Tuning a nanobody against nitrous-oxide reductase

The target is nitrous-oxide reductase from Burkholderiales, and the sequence used here may be a single domain of it. The site spans strands, loops and short helical stretches, and it mixes nonpolar side chains with charged ones.

Target sequence: MNRIAHRRAFLAYTGALAFAGLAAWTSAAPARRVVPMVARKWTFVPGTVQARKGEVLLFQLTAPEVPMGFSLPDFKVRTDVVPGQPATLELVADKAGSFTYLCDVFCGEGHETMNGTLVVSE

Starting nanobody (VHH): QVQLVESGGALVQPGGSLRLSCAASGRTFNDYDMRWYRQAPGKEREWVAYISDDKGYILYEDSVKGRFTISRDDARNTVYLQMNSLKPEDTAVYYCAAPPPRGDPYQIYWGQGTQVTVSS

Predicted complex (target, then binder):
Amino acid sequence: MNRIAHRRAFLAYTGALAFAGLAAWTSAAPARRVVPMVARKWTFVPGTVQARKGEVLLFQLTAPEVPMGFSLPDFKVRTDVVPGQPATLELVADKAGSFTYLCDVFCGEGHETMNGTLVVSE
Amino acid sequence: QVQLVESGGALVQPGGSLRLSCAASGRTFNDYDMRWYRQAPGKEREWVAYISDDKGYILYEDSVKGRFTISRDDARNTVYLQMNSLKPEDTAVYYCAAPPPRGDPYQIYWGQGTQVTVSS
Repeated sequence: MNRIAHRRAFLAYTGALAFAGLAAWTSAAPARRVVPMVARKWTFVPGTVQARKGEVLLFQLTAPEVPMGFSLPDFKVRTDVVPGQPATLELVADKAGSFTYLCDVFCGEGHETMNGTLVVSE
Repeated sequence: QVQLVESGGALVQPGGSLRLSCAASGRTFNDYDMRWYRQAPGKEREWVAYISDDKGYILYEDSVKGRFTISRDDARNTVYLQMNSLKPEDTAVYYCAAPPPRGDPYQIYWGQGTQVTVSS
């Protein structure tokens, strides 16, 4: 049922709304792609992530050894990644290009070279 | 830019205790997970302790568990490291750190640190 044509509270859900444009956007809820990522001394695994423009990525980050960070400066997002406490970071890949992700918390000798690449295709 | 100032380092005998402080200026600690590091002569700087912004998660490097306690006083913009049962191996310059606020990912801000020496 629920492909709505409906009016009121309805909501019901969902969203509804309503109306041509609103109904269109509710039916296009972005699929989230989970990207598991491990930050070890001194590398991210994976070291490259491919995405398409408009895709929503949910990074699931772990750091088994020492406190680290995960930053995508071109998208202005970051999170701490600490042992025993997995972190999540949602990213909407809203522009095409190659973008560096990196550790922004001092993590030892390899800290300055610890990075990876997000590649967003059109 | 944040400035972090560590204090409280001293010469102490093995088995002694010492309390280190780290005060911030330029921004508040409330939104930041805070960390202590140490660097012994001839060694790389290494992580010692971590405390989350809400105090809900605390973590220690294995060699200091049970002897060191990290805490924070956000009203004073200060983080502490209580060090008990000190050993000669704890001799180092101690530094505190916060993550960068806006993601200059290559710039780590270190103060001068505070020297702890554990010797008879």

Residues are numbered sequentially along each chain, not by an antibody scheme. Nothing here is measured: all structures and outcomes are computed predictions.

At the start, the binder's framework residues Y37, R45 and W110 gather around target F106. Its CDR1 loop faces target D80, CDR2 lies along the target loop from V82 to Q85, and CDR3 reaches target P73 and D104. Each variant is made from, and compared with, the working design, meaning the best one so far.

The first variant changes P to M at position 99, where the CDR3 proline only grazes target R78 and D80. As I read the prediction, this is a large loss for binding. The methionine rests on target V105, but binder P100 leaves target D104 and binder P105 leaves target P73. Proline restricts the backbone, so it may be holding its neighbors in place.

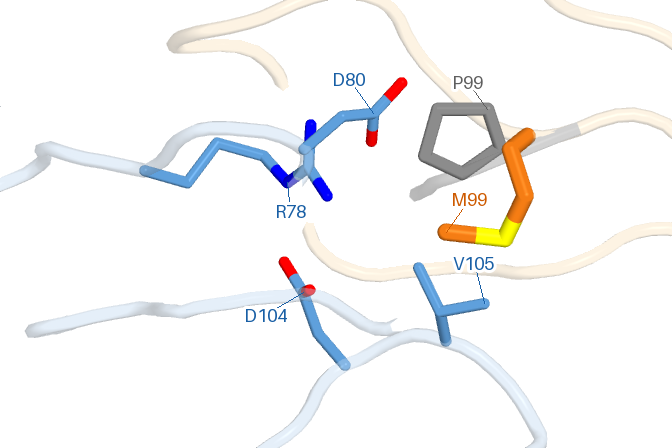
P to M at position 99 near target R78, D80, D104 and V105, with the old side chain gray, the new one orange and target residues blue. Dashes in these pictures mark polar contacts in a single prediction; only those that persist from model to model count as bonds in the text.

Next come L to E at position 59, P to Q at position 100 and G to V at position 103. The leucine touches target P83, the proline touches target D104, and the glycine has no steady partner. This binder is a weaker predicted hit than the working design. Both contacts fade, and the valine adds none. Charged glutamate probably suits a proline ring less well than leucine does, though no single substitution can be blamed.

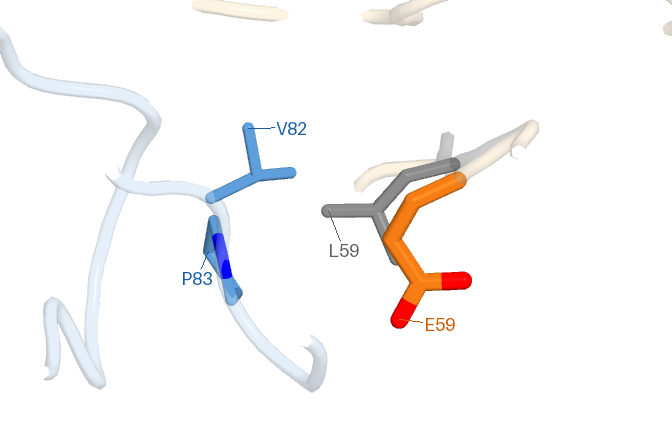
L to E at position 59, with target V82 and P83.

Y to S at position 57 replaces a ring that lies over target V82, G84 and Q85 and hydrogen-bonds to the backbone of P83. With serine, the binder is predicted to grip the target far worse. Serine hydrogen-bonds to target Q85, while binder L59 slips from target P83 to V82. So small a side chain probably covers too little of this loop.

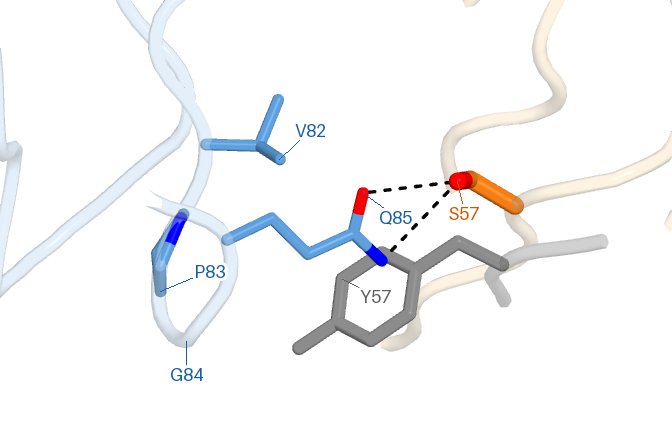
Y to S at position 57, with target V82 through Q85.

Another variant combines R to L at position 35, Y to H at position 57 and P to A at position 100. The arginine forms a salt bridge with target D80 and touches V105, the tyrosine covers the target's V82 loop, and the proline meets target D104. I read the computed result as a loss for binding. The nanobody docks differently, with leucine on target P67 and P83, histidine skimming target F106 and G108, and alanine unengaged. That rearrangement obscures the individual effects.

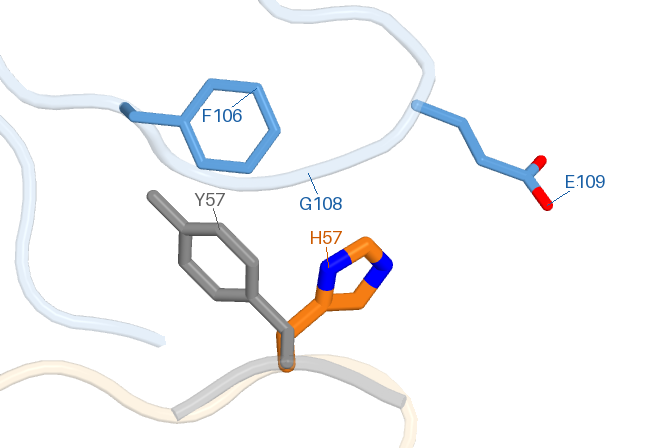
Y to H at position 57, with the old binder laid onto the new pose near target F106, G108 and E109.

Y to N at position 50 replaces a CDR2 ring resting on target P67 and V82. The result is a weaker predicted hit than the working design. Asparagine finds no lasting contact, the binder shifts, and CDR3 loses contacts with target D104 and P73. The ring seems to help seat the whole nanobody.

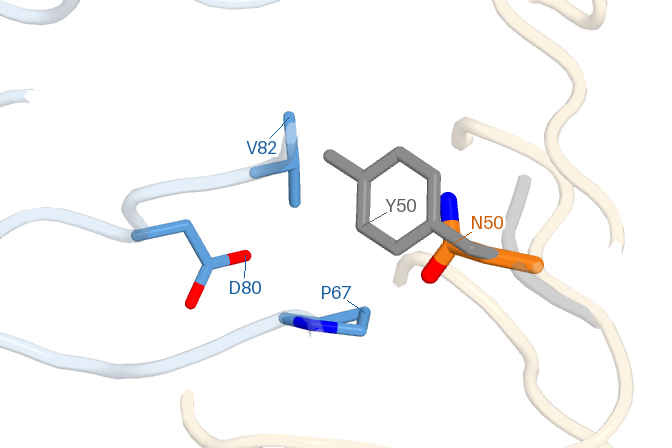
Y to N at position 50, with target P67, D80 and V82.

R to I at position 35 replaces the arginine that pairs with target D80 and touches V105. With isoleucine, the modelled binder grips the target better, and this becomes the working design. Isoleucine only brushes target P67 and V105, but binder Y50 now hydrogen-bonds to target D80, and binder R102 reaches target K76. Removing the long arginine may let these residues settle. A salt bridge does not always repay the cost of stripping water from its charges.

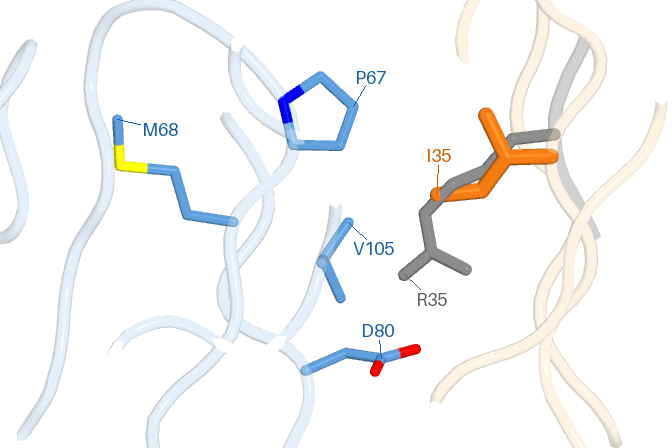
R to I at position 35, with target P67, M68, D80 and V105.

The next variant has Y to I at position 57, R to E at position 102 and I to K at position 108. The old residues touch the target's V82 loop, K76 and F106, respectively. To my eye, the prediction is a non-event for binding. Isoleucine keeps contact with target Q85 and glutamate with K76, while lysine leaves F106. Binder R45 moves onto target F106 and binder L59 onto target V82, which may compensate. The substitutions are not kept.

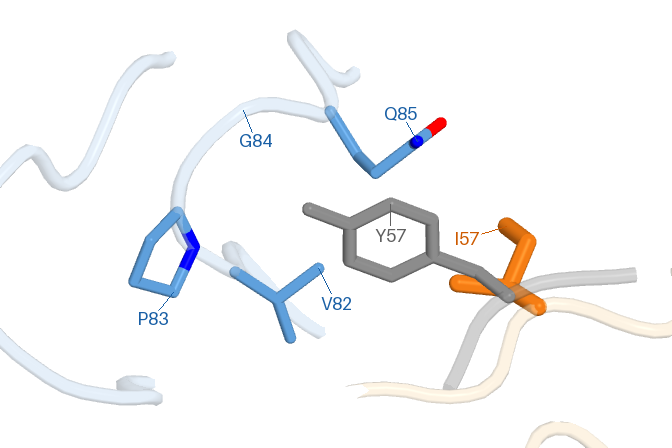
Y to I at position 57, with target V82 through Q85.

I to V at position 108 shortens a side chain lying against target F106. This binder is a predicted hit comparable to the working design, which stays unchanged. Valine still reaches the ring, so the extra carbon appears dispensable.

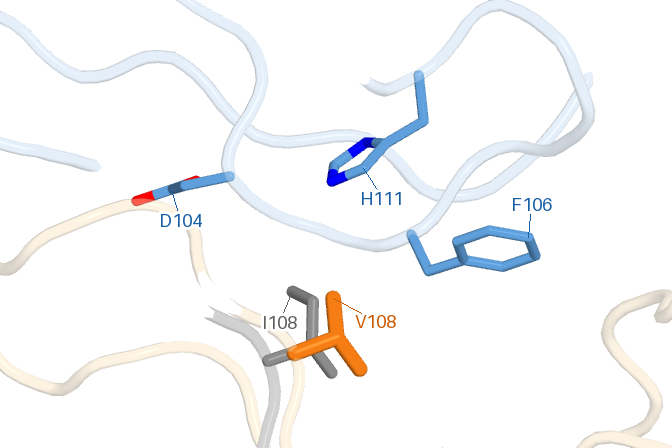
I to V at position 108, with target D104, F106 and H111.

Now D to N at position 33 and G to P at position 103 accompany I to V at position 108. The aspartate sits against the like charge of target D80, the glycine has no stable contact, and the isoleucine touches target F106. With these substitutions, the binder is expected to grip better, and all three enter the working design. Asparagine hydrogen-bonds to target D80, the new proline nestles against target P73, K76, V77 and R78, and binder P100 gains a backbone hydrogen bond to target R78. Since valine alone changes little, relief of charge repulsion and a stiffer CDR3 are the likely reasons, though their shares cannot be separated.

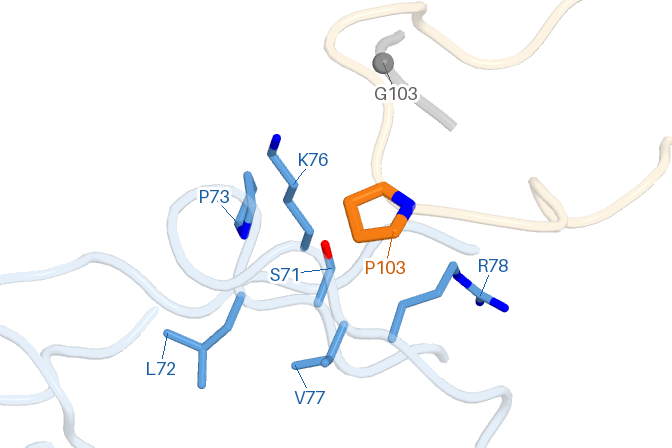
G to P at position 103, with the old binder laid onto the new pose near target P73, K76, V77 and R78.

Y to I at position 50 replaces a tyrosine that now hydrogen-bonds to target D80 and touches V82. The way I see it, this is a large predicted loss for binding. Isoleucine hardly reaches V82, and binder Y57 loses its bond to target P83. A branched hydrocarbon apparently supplies neither the reach nor the polar tip that suits this spot.

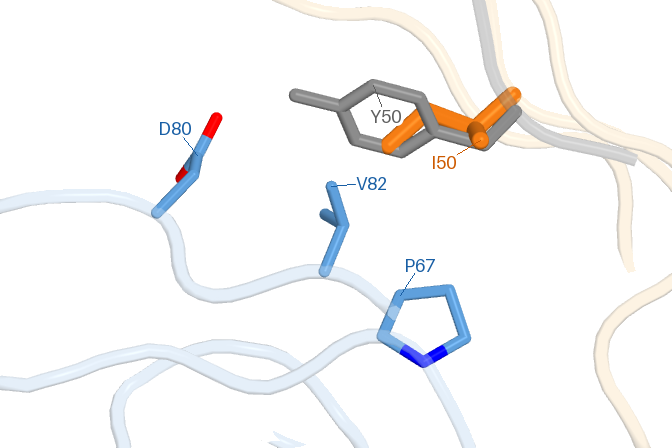
Y to I at position 50, with target P67, D80 and V82.

P to R at position 100 replaces a proline that lies against target R78 and D104 and makes a backbone hydrogen bond with R78. This binder is a weaker computed hit than the working design. Arginine finds no steady partner, and binder P103 loses target K76 and V77. A looser loop, or repulsion from target R78, could be responsible.

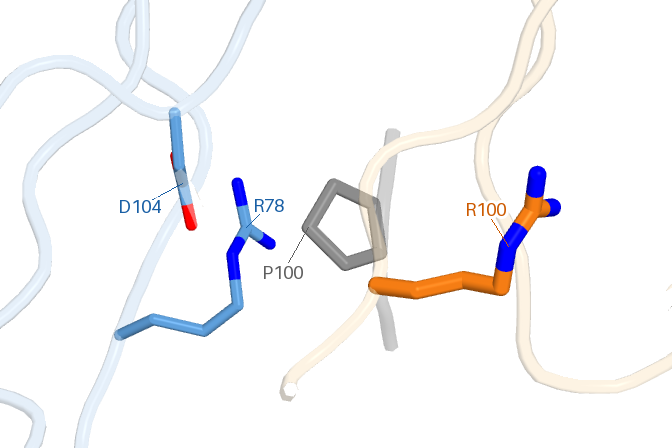
P to R at position 100, with target R78 and D104.

Next are N to D at position 33, L to Q at position 59 and P to V at position 99. The asparagine bonds to target D80, the leucine touches target P83, and the proline meets target D80 and V105. With these, the binder is predicted to grip far worse. No reliable docking emerges, so new contacts cannot be described. Restored repulsion at target D80 and the missing proline are plausible contributors.

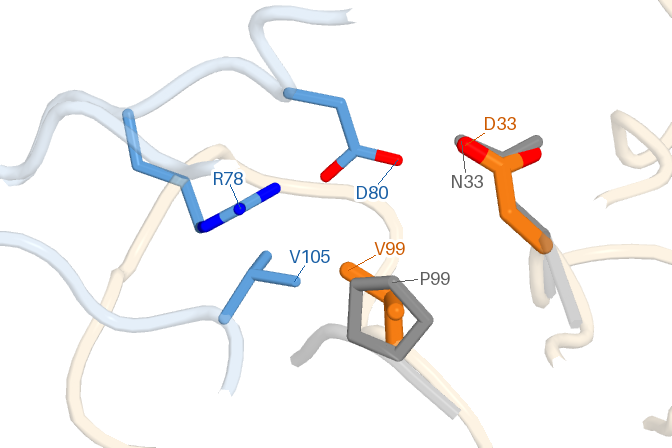
P to V at position 99 and N to D at position 33, laid onto the earlier design's pose near target R78, D80 and V105.

Another variant brings Y to W at position 50, Y to T at position 57 and P to Y at position 103. The old residues engage target D80 and V82, the V82 loop, and the patch around K76, respectively. I take the computed outcome as a large loss for binding. The binder shifts, with tryptophan touching target P67, D80 and V82 but lacking the hydrogen bond. Threonine keeps only target Q85, and the new tyrosine has no steady partner. Several anchors probably weaken together.

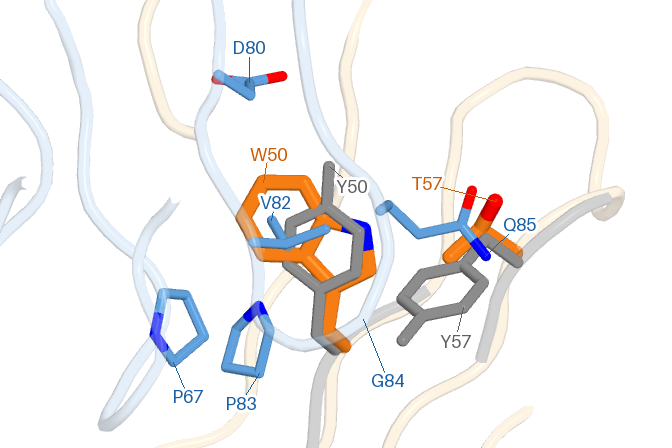
Y to W at position 50 and Y to T at position 57, with target P67, D80 and V82 through Q85.

P to K at position 100 again replaces the proline beside target R78 and D104. The binder is a weaker predicted hit than the working design. Lysine makes no lasting contact, and binder P99 leaves target D80. As with arginine, a flexible, positive side chain seems ill suited here.

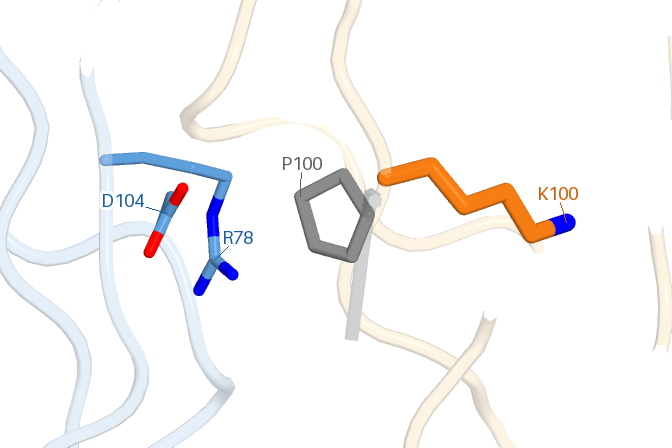
P to K at position 100, with target R78 and D104.

Then come N to P at position 33, Y to Q at position 57 and P to D at position 103, replacing partners of target D80, the V82 loop and the K76 patch. With these, the modelled binder grips about the same, and the working design stands. In a shifted pose, proline touches target D80, glutamine hydrogen-bonds to target Q85, and aspartate is unengaged. New contacts, including binder Y32 on target R78 and binder I35 on target V105, may offset the losses.

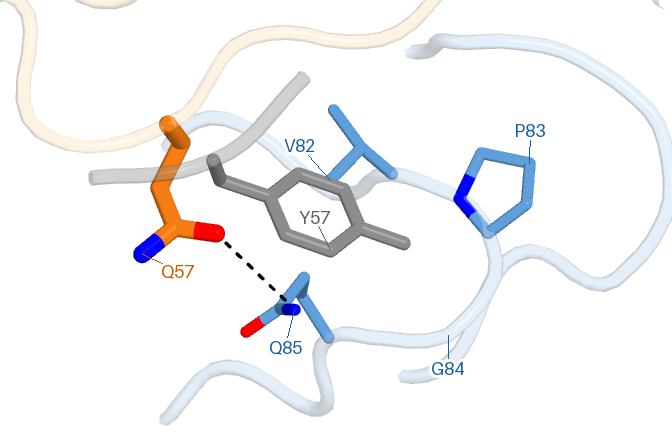
Y to Q at position 57, with target V82 through Q85.

The next variant has Y to H at positions 50 and 57 and P to L at position 103. The tyrosines hold target D80 and the V82 loop, and the proline covers the K76 patch. As I see it, the prediction is a large loss for binding. Binder H50 touches target V82 without bonding to D80, and binder H57 bonds to target Q85. Leucine finds no partner, and binder P100 lets go of target R78. Losing hold of D80 and R78 together may explain the result.

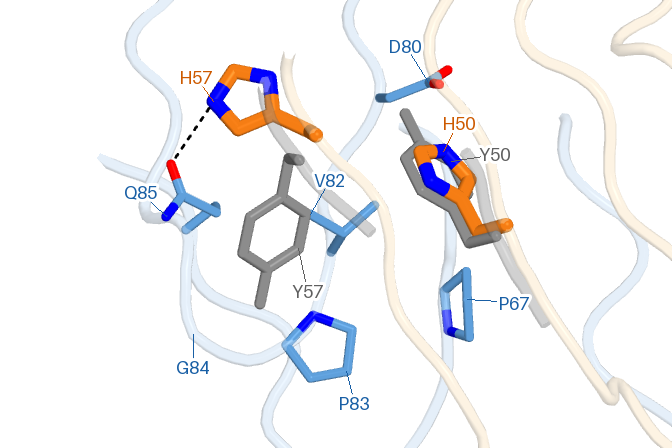
Y to H at positions 50 and 57, with target P67, D80 and V82 through Q85.

Y to F at position 57 removes the hydroxyl from the tyrosine that bonds to the backbone of target P83. This binder is a comparable predicted hit, and the working design is retained. Phenylalanine still covers target V82 and Q85, suggesting that coverage matters more than the hydrogen bond.

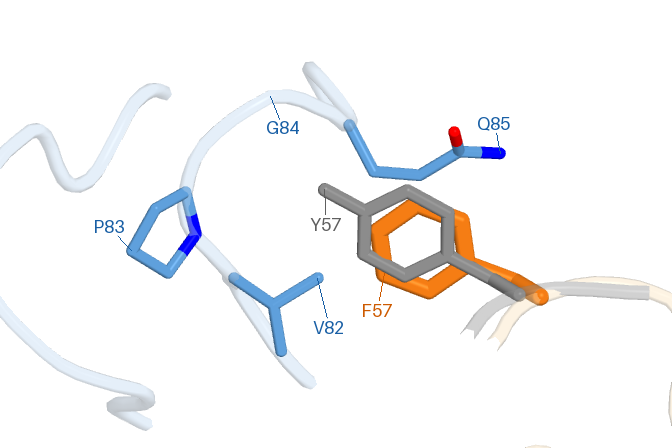
Y to F at position 57, with target V82 through Q85.

Y to V at position 57 comes with R to D at position 102 and Q to H at position 107. The tyrosine covers the target's V82 loop, while the arginine and glutamine merely skim target R78 and E112. With these, the binder is expected to grip about the same, and none is kept. Valine touches target Q85, aspartate grazes target R78, and histidine has no stable contact. Binder L59 picks up target V82, perhaps making up for the missing ring.

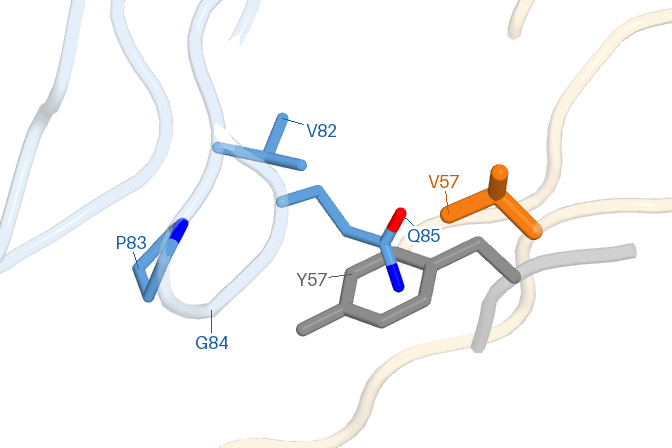
Y to V at position 57, with target V82 through Q85.

The best design overall carries D to N at position 33, R to I at position 35, G to P at position 103 and I to V at position 108. It is predicted to bind far better than the start, and its interface is modelled with confidence.

Final sequence: QVQLVESGGALVQPGGSLRLSCAASGRTFNDYNMIWYRQAPGKEREWVAYISDDKGYILYEDSVKGRFTISRDDARNTVYLQMNSLKPEDTAVYYCAAPPPRPDPYQVYWGQGTQVTVSS

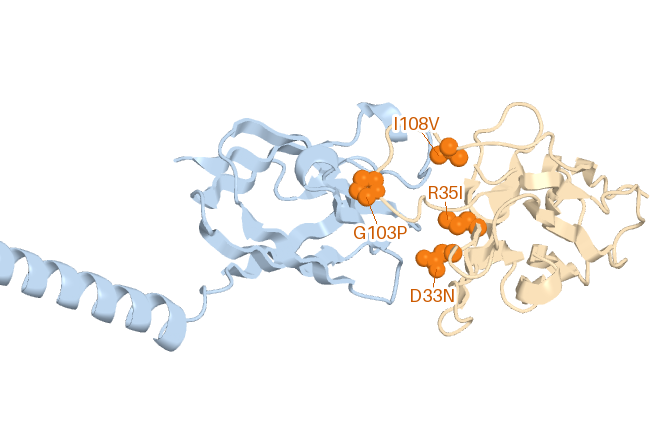
The whole final complex, with the target pale blue, the binder pale orange and side chains that differ from the start as orange spheres.

The predictions favor neutral hydrogen-bonding partners for target D80: asparagine at binder position 33 and tyrosine at 50, with isoleucine rather than arginine at 35. They favor prolines at 99 and 100, probably to shape CDR3 along target R78 and D104. Proline at 103 fits the patch around target K76, although one shifted pose does about as well without it or N33.

Binder position 57 is more tolerant, accepting phenylalanine and, alongside other substitutions, isoleucine, valine or glutamine, while leucine at 59 helps cover the same target loop. Binder Y37, R45, W110 and V108 surround target F106, and binder W47 covers target V66 and P67, though these framework residues are never varied. The predictions argue against an acid at 33, serine at 57, a positive side chain at 100, and giving up Y50 or P99.